The target was a YggU-like protein from Sordariomycetes, possibly a single domain of the full protein, with the sequence: MSTQRALWFVASKASKKPSPQGTQGGTIYIHCHVKPGASKTREGVTSITDEAVEICVAAQAKEGEANKAVVKVLSEALNLPKSNLEITQGLKSRAKTIAVAAPGSWVGGSGGEEECLERVKANLNKATEA

The site lay across the target strands bearing W8, V10, T27, Y29, E86, T88 and A99, and included the loops around S12 and G90. The starting design was a helical minibinder of 72 residues: PPLSAAERRRRIIETIDRMVAENPNVKTEAQLQRIFIKGMAQALPDDEPITEEDLETLSALYALYLAALEAQ

In silico complex, binder last:
């Protein structure tokens, strides 16, 4: 049995009726495996598995450098400001958990959580194709 | 040694309750959400992965605080 999924969504009854001004979305937790020391041109999301998002960064395996690069890669892949992202677990580990403050527009509609996770997965999959 | 599920739940609740109390001027859901993100990071050891049970605890607690915020 897996104790980790690559993507999790946490919201109250769902962000059920987001308004544009409401901005309430929820939090997406992304479980990542980070490979430091890649070339700059290979930096990015490399694959998505059921248990983790695989990410390569050019920064060396020094805490602050790799952490900053991971946030940058995910910010660009998700098209969200870096201020929406924070590493919550694994500051000193290649296995990291990132919390993403989802915009309310991502959790709109009747699907809420499912729609938000599908959007995140679609964005990350698109990043792997680049 | 890893924390038990009960200890993790207690830490999540205690940490977030404390941080909300330390921020009495929370007026928006975005502010509440950021407290919860920071609280989760503080509540649990950096080297233990977040579990489904942790996230269930977090979701239930968030629902309570969100309802309280909306009642203001």
């Amino acid at each position: 049995m897996s104790t980790q999924r690559a993507l999790w969504f946490v919201a109250s009854k769902a962000s059920k009726k987001p308004s544009p001004q409401g901005t309430q979305g929820g939090t997406i937790y992304i479980h990542c495996h980070v490979k430091p020391g890649a070339s700059k041109t290979r930096e990015g999301v490399t694959s998505i598995t059921d248990e983790a998002v695989e990410i390569c960064v050019a920064a060396q395996a020094k805490e602050g450098e790799a952490n900053k690069a991971v946030v940058k890669v995910l910010s660009e892949a998700l098209n969200l400001p870096k201020s929406n992202l924070e590493i919550t677990q694994g500051l000193k580990s290649r296995a990291k958990t990132i919390a993403v403050a989802a915009p309310g527009s991502w959790v709109g509609g009747s699907g809420g959580e499912e729609e938000c996770l599908e959007r995140v997965k679609a964005n990350l999959n698109k990043a792997t194709e680049a | 040694p890893p924390l038990s599920a009960a200890e993790r739940r207690r830490r999540i609740i205690e940490t977030i309750d404390r941080m909300v109390a330390e921020n009495p001027n929370v007026k928006t859901e975005a502010q509440l959400q950021r407290i919860f993100i920071k609280g989760m990071a503080q509540a649990l050891p950096d080297d233990e992965p977040i579990t489904e049970e942790d996230l269930e605890t977090l979701s239930a607690l968030y629902a309570l605080y969100l309802a309280a915020l909306e009642a203001q």

All structures and outcomes below were computational predictions, untested by experiment. Each round was compared with the parent sequence, the best design up to that point. Replaced residues are always the binder's, and the residues they contact are the target's.

Round 1 tested P49E+E52N. Loop residue P49 had grazed Q4, and E52 in helix 3 had rested on W8. The pair was predicted to be harmless but no improvement, and was not kept. N52 stayed on W8 and hydrogen-bonded to the T3 backbone, while E49 remained peripheral. Gains and losses elsewhere may have balanced out.

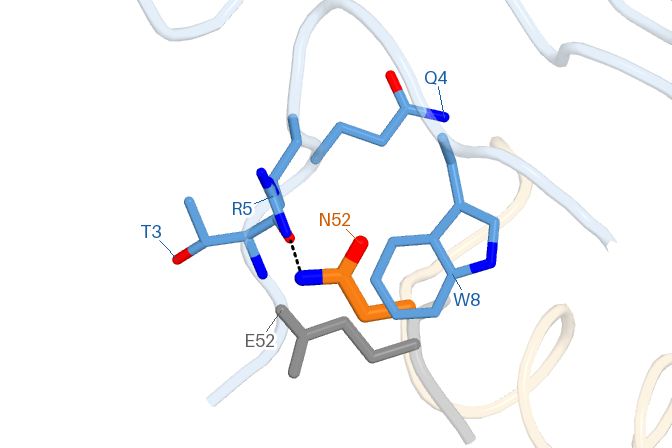
E52N beside target T3, R5 and W8, with the old side chain gray, the new one orange and target residues blue. These views use one predicted model apiece and draw its polar contacts as dashes; a bond that most other predictions lack is treated as absent in the text.

In round 2, Q33V+D46M replaced two hydrogen-bonding residues. Q33 in helix 2 had bonded to T27 and the G26 backbone, and loop residue D46 to the backbone of G90 and L91. The result was computed to be unfavorable, and the binder could not be placed reliably. Neither nonpolar side chain could supply such bonds, so either may have been responsible.

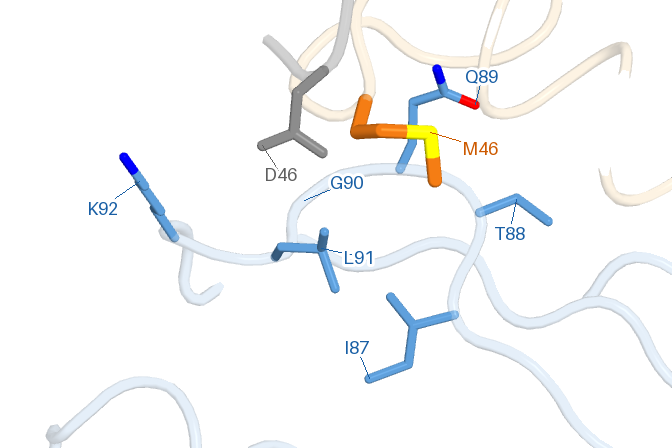
D46M laid onto the parent's pose, near target Q89, G90, L91 and K92.

Round 3 combined E29Y+L44M. In helix 2, E29 had hydrogen-bonded to Q24, while loop residue L44 had only brushed Q89. The pair was computed to be neutral, leaving the parent unchanged. The new tyrosine lay against Q24 and G25 and bonded to the G25 backbone, apparently trading one polar contact for another. M44 stayed marginal.

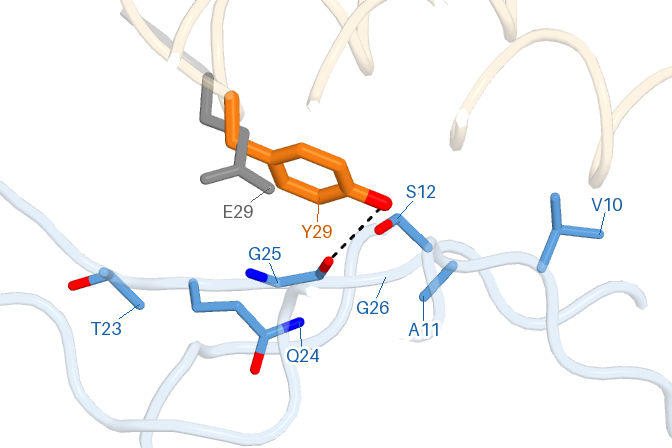
E29Y beside target Q24, G25 and G26.

Q33I+L44M, in round 4, again altered the partners of T27 and Q89. It was predicted to be harmful, with no dependable binding mode. Because L44M had been tolerated in round 3, the loss of the glutamine amide was the likelier cause.

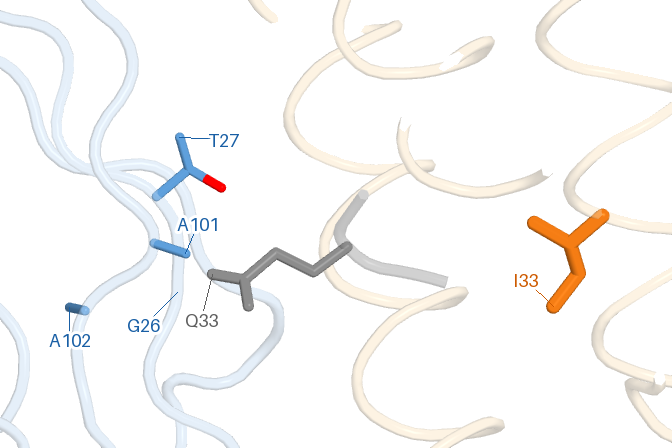
Q33I laid onto the parent's pose, near target G26, T27 and A101.

Round 5 introduced L44R+L58F, at the edge of Q89 and where L58 in helix 3 had leaned on target Y29. This was computed to be unfavorable, and the complex became uncertain. The added charge or the bulkier ring may have fitted poorly.

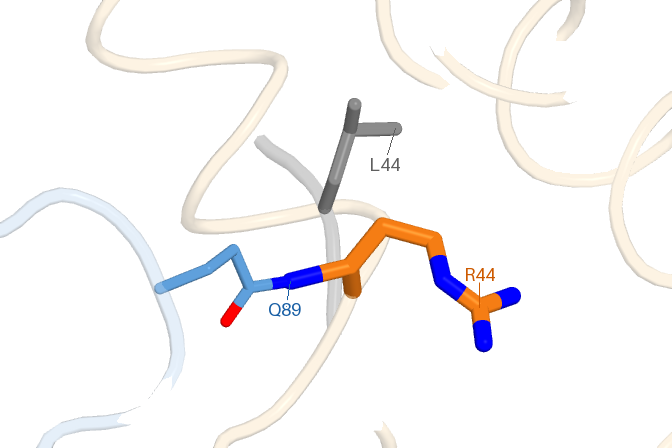
L44R near target Q89.

In round 6, Q33L+A41H changed the glutamine at T27 and a helix 2 alanine lying against T88. The prediction was that this would be harmful, and no clear placement emerged. Leucine lacked the amide, and histidine may have crowded T88.

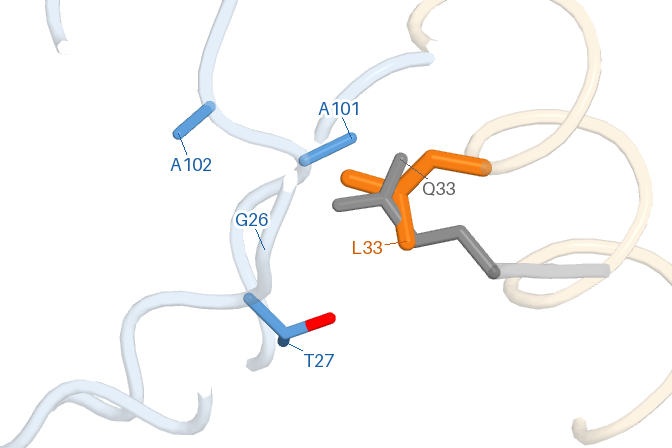
Q33L near target G26, T27 and A101.

Round 7 paired the same glutamine with a loop residue skimming Q89, as Q33R+E48D. The variant was computed to be unfavorable and lacked a trustworthy pose. Arginine can donate hydrogen bonds, so the size and neutrality of glutamine may have mattered as well as its polarity.

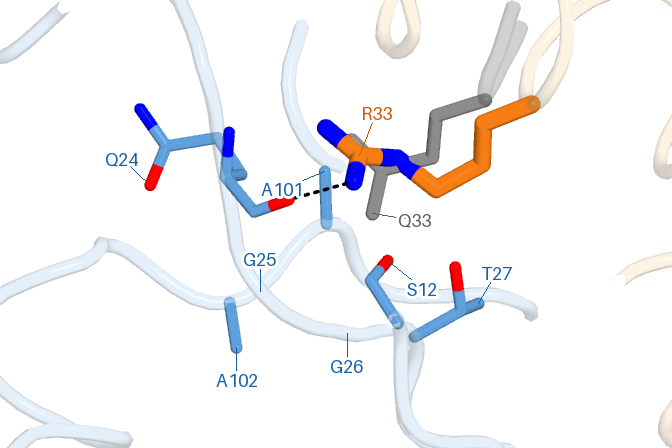
Q33R near target Q24, G26 and T27.

For round 8, the replacements were E29D+L55M. E29 had bonded to Q24, and L55 in helix 3 had covered W8, V10 and Y29. The pair was predicted to be helpful and became the parent sequence. The binder shifted, bringing D29 against S12 and leaving M55 on W8 and Y29. Binder R34 gained a salt bridge to E86, and binder I50 moved from Y29 to T97. The benefit may have come from this repositioning, which could not be assigned to either replacement.

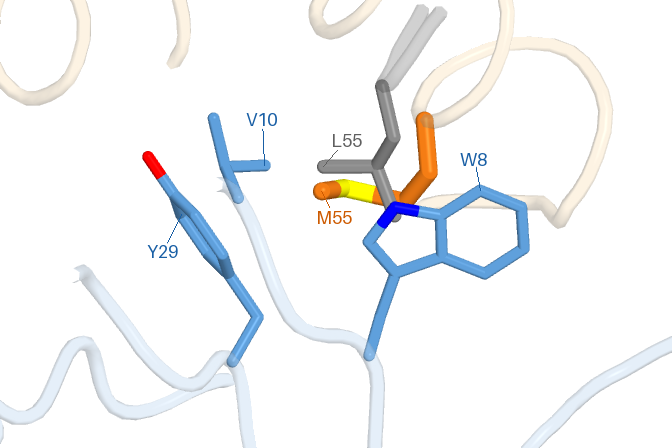
L55M beside target W8, V10 and Y29.

Round 9 tested K38R+E48L. K38 in helix 2 had formed a salt bridge with E86, and E48 had lain at the margin of Q89. The change was computed to be unfavorable. R38 kept the bridge and the L48 backbone bonded to Q89, so the contacts did not explain the decline.

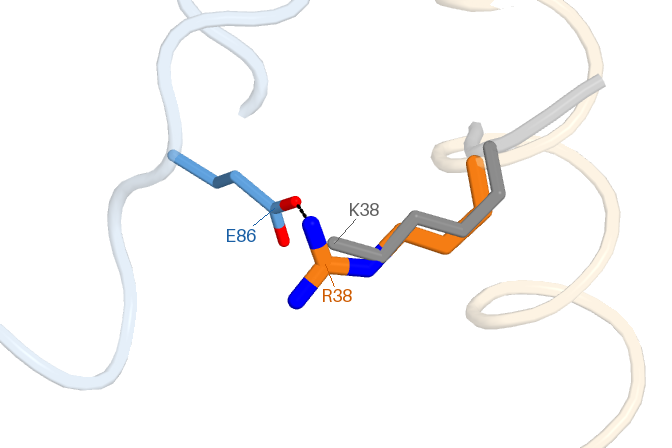
K38R beside target E86.

Round 10 made L64K+L66A in helix 3, where L64 had no stable partner and L66 had touched K13. Predicted to be very helpful, both were carried forward. A66 settled against S12, K64 stayed off the interface, and binder E52 gained a hydrogen bond to T3. Alanine may have fitted the S12 loop better, or lysine may have suited a position away from the target.

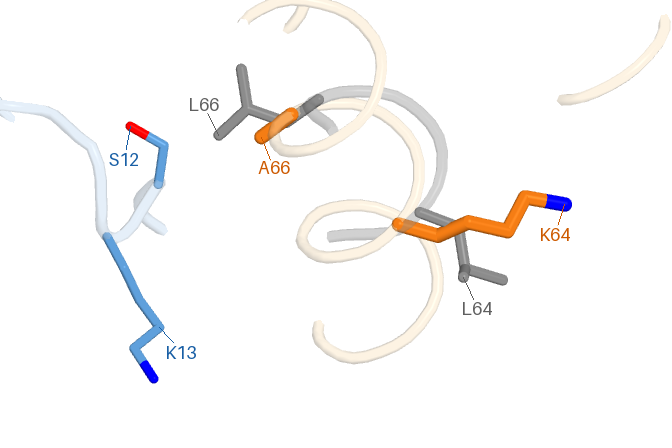
L66A and L64K, with target S12 and K13.

In round 11, E52Y+A66T enlarged two helix 3 residues. E52 had bonded to T3 and lain against R5 and W8, and A66 had touched S12. The outcome was computed to be strongly unfavorable. Y52 kept W8 and the backbone bond to T3 but lost its other contacts, and binder Q33 lost a bond to the V10 backbone. T66 still met S12. Extra bulk at either position may have disturbed the fit.

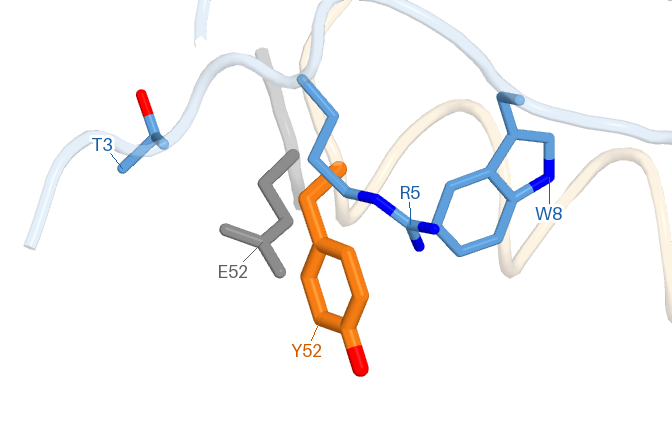
E52Y beside target T3, R5 and W8.

K38R+I50H followed in round 12, changing the partner of E86 and a loop isoleucine nestled against H31, Q89 and T97. It was predicted to be very harmful. R38 retained the salt bridge, while H50 bonded to Q89 but left H31. A polar ring may have filled this spot less well, although K38R had now appeared in two declines.

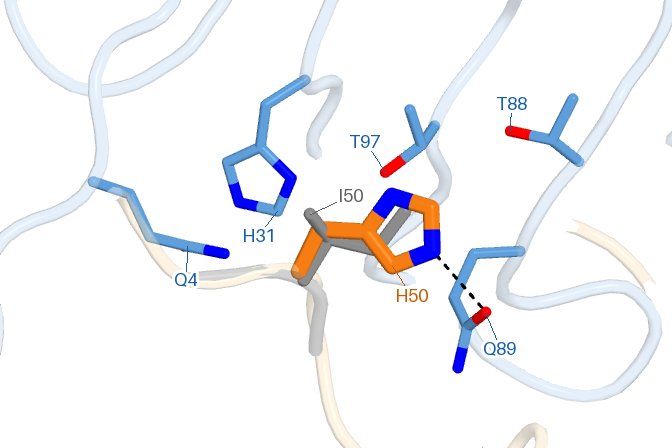
I50H beside target H31, Q89 and T97.

Round 13 brought D29N+L44Y, where D29 had hydrogen-bonded to S12 and L44 had grazed Q89. This was computed to be highly unfavorable, with no reliable arrangement of the chains. Position 29 had accepted varied side chains, which cast some suspicion on the tyrosine at 44.

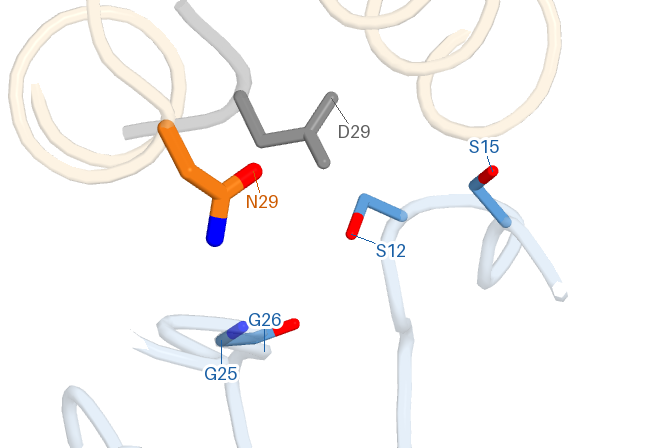
D29N near target S12, G25 and G26.

Round 14 tested E52V+T57I in helix 3. E52 had contacted T3, R5 and W8, whereas T57 had no lasting partner. The pair was predicted to be helpful and entered the parent sequence. V52 gave up the bonds to T3 but rested on R5 and W8, suggesting that compact packing sufficed there. I57 stayed off the target, though an indirect contribution remained possible.

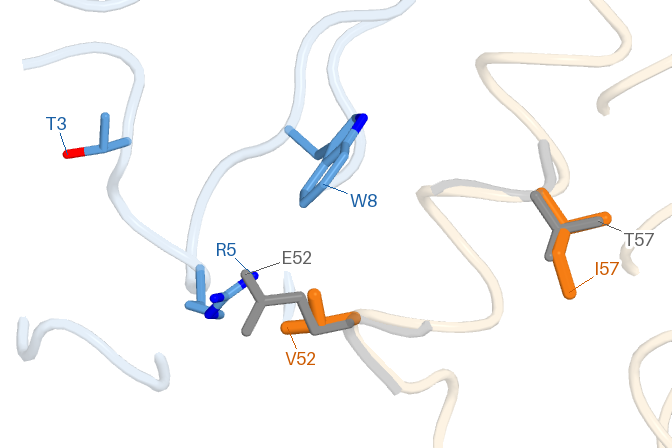
E52V and T57I, with target T3, R5 and W8.

In round 15, I37V+D46E altered the helix 2 contact with T27 and A99 and the loop contact with G90, L91 and K92. The variant was predicted to be harmless, without advantage, and was not retained. V37 reached only A99. E46 lost K92 but still bonded to the G90 and L91 backbone, probably preserving what mattered most.

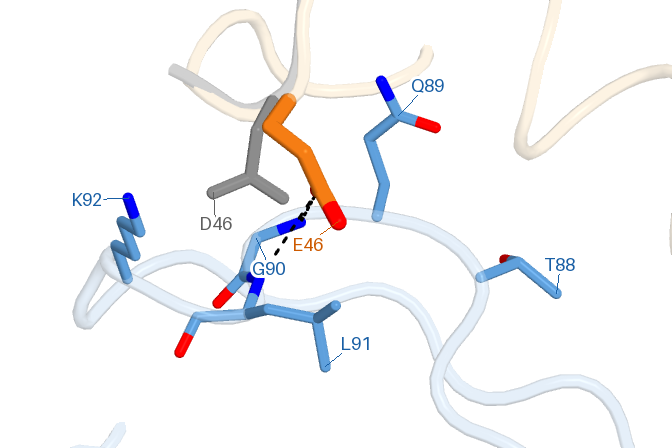
D46E beside target G90, L91 and K92.

Round 16 combined A41E+E56D, where A41 had lain against T88 and E56 in helix 3 against W8. The effect was computed to be strongly unfavorable. D56 stayed on W8, but E41 came close to E86, and binder D46 lost its backbone-to-backbone bond with G90. Repulsion between the two glutamates was a plausible cause.

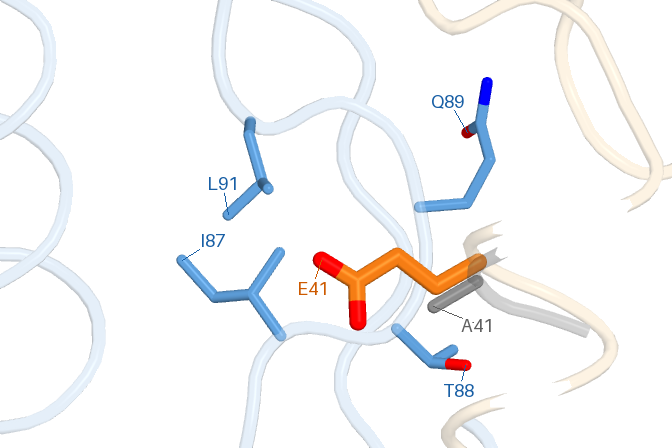
A41E beside target T88, Q89 and L91.

Q33L+K38H, in round 17, replaced the glutamine bonded to T27 and the V10 backbone, along with the lysine paired with E86. It was predicted to be very harmful and yielded no credible pose. Two polar anchors were probably lost together, since histidine is short and mostly uncharged.

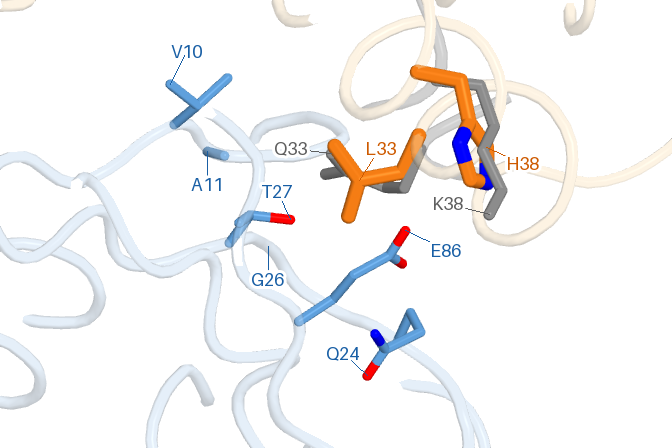
Q33L and K38H near target V10, T27 and E86.

Round 18 applied E56D+A66Y to residues touching W8 and S12, respectively. The pair was computed to be unfavorable. Both contacts survived and Y66 added a hydrogen bond to Q24, but binder V52 lost R5. The result was consistent with a preference for a small residue at 66, though E56D may have contributed.

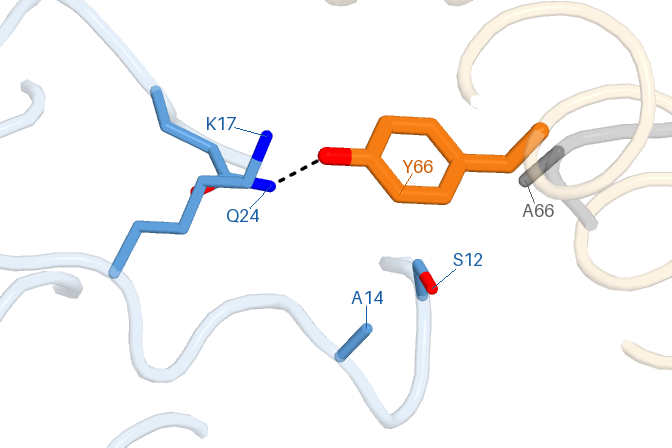
A66Y beside target S12, A14 and Q24.

Round 19 tested M40K+M55A. M40 in helix 2 had lightly touched Q89, and M55 had covered W8 and Y29. This was predicted to be severely harmful, leaving the binder's position unresolved. Alanine probably left the aromatic patch uncovered, and lysine may have disturbed the binder's own packing.

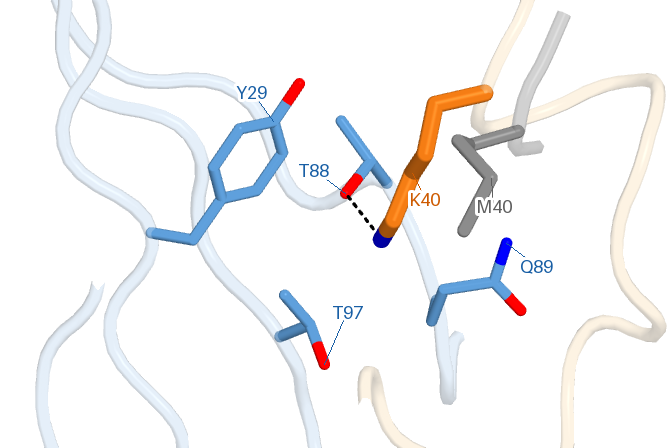
M40K near target Y29, Q89 and T97.

The best design was that of round 14, carrying E29D+E52V+L55M+T57I+L64K+L66A. It was computed to be far more favorable than the start, with a confidently modelled interface. Its sequence was: PPLSAAERRRRIIETIDRMVAENPNVKTDAQLQRIFIKGMAQALPDDEPITVEDMEILSALYAKYAAALEAQ

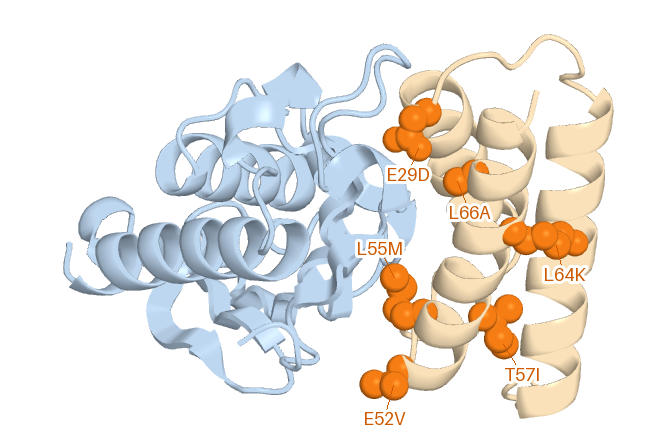
The final complex, with the target pale blue, the binder pale orange and side chains differing from the start as orange spheres.

Although paired replacements left individual effects uncertain, the predictions favored a nonpolar patch flanked by polar anchors. Target W8 and Y29 were best covered by aliphatic binder residues, namely compact V52, longer M55 and L58, with E56 and S59 also meeting W8. Binder I37 lay on T27 and A99, I50 on Q89 and T97, and Y62 along V10 to S12. The favored anchors were glutamine at 33 for T27 and the V10 backbone, lysine at 38 for E86, and an acidic residue at 46 for the G90 loop backbone. Alanine suited 41 against T88 and 66 against S12. The predictions argued against replacing Q33, placing an acid near E86, or truncating M55, and more tentatively against arginine or tyrosine at 44 and added bulk at 41, 52 or 66.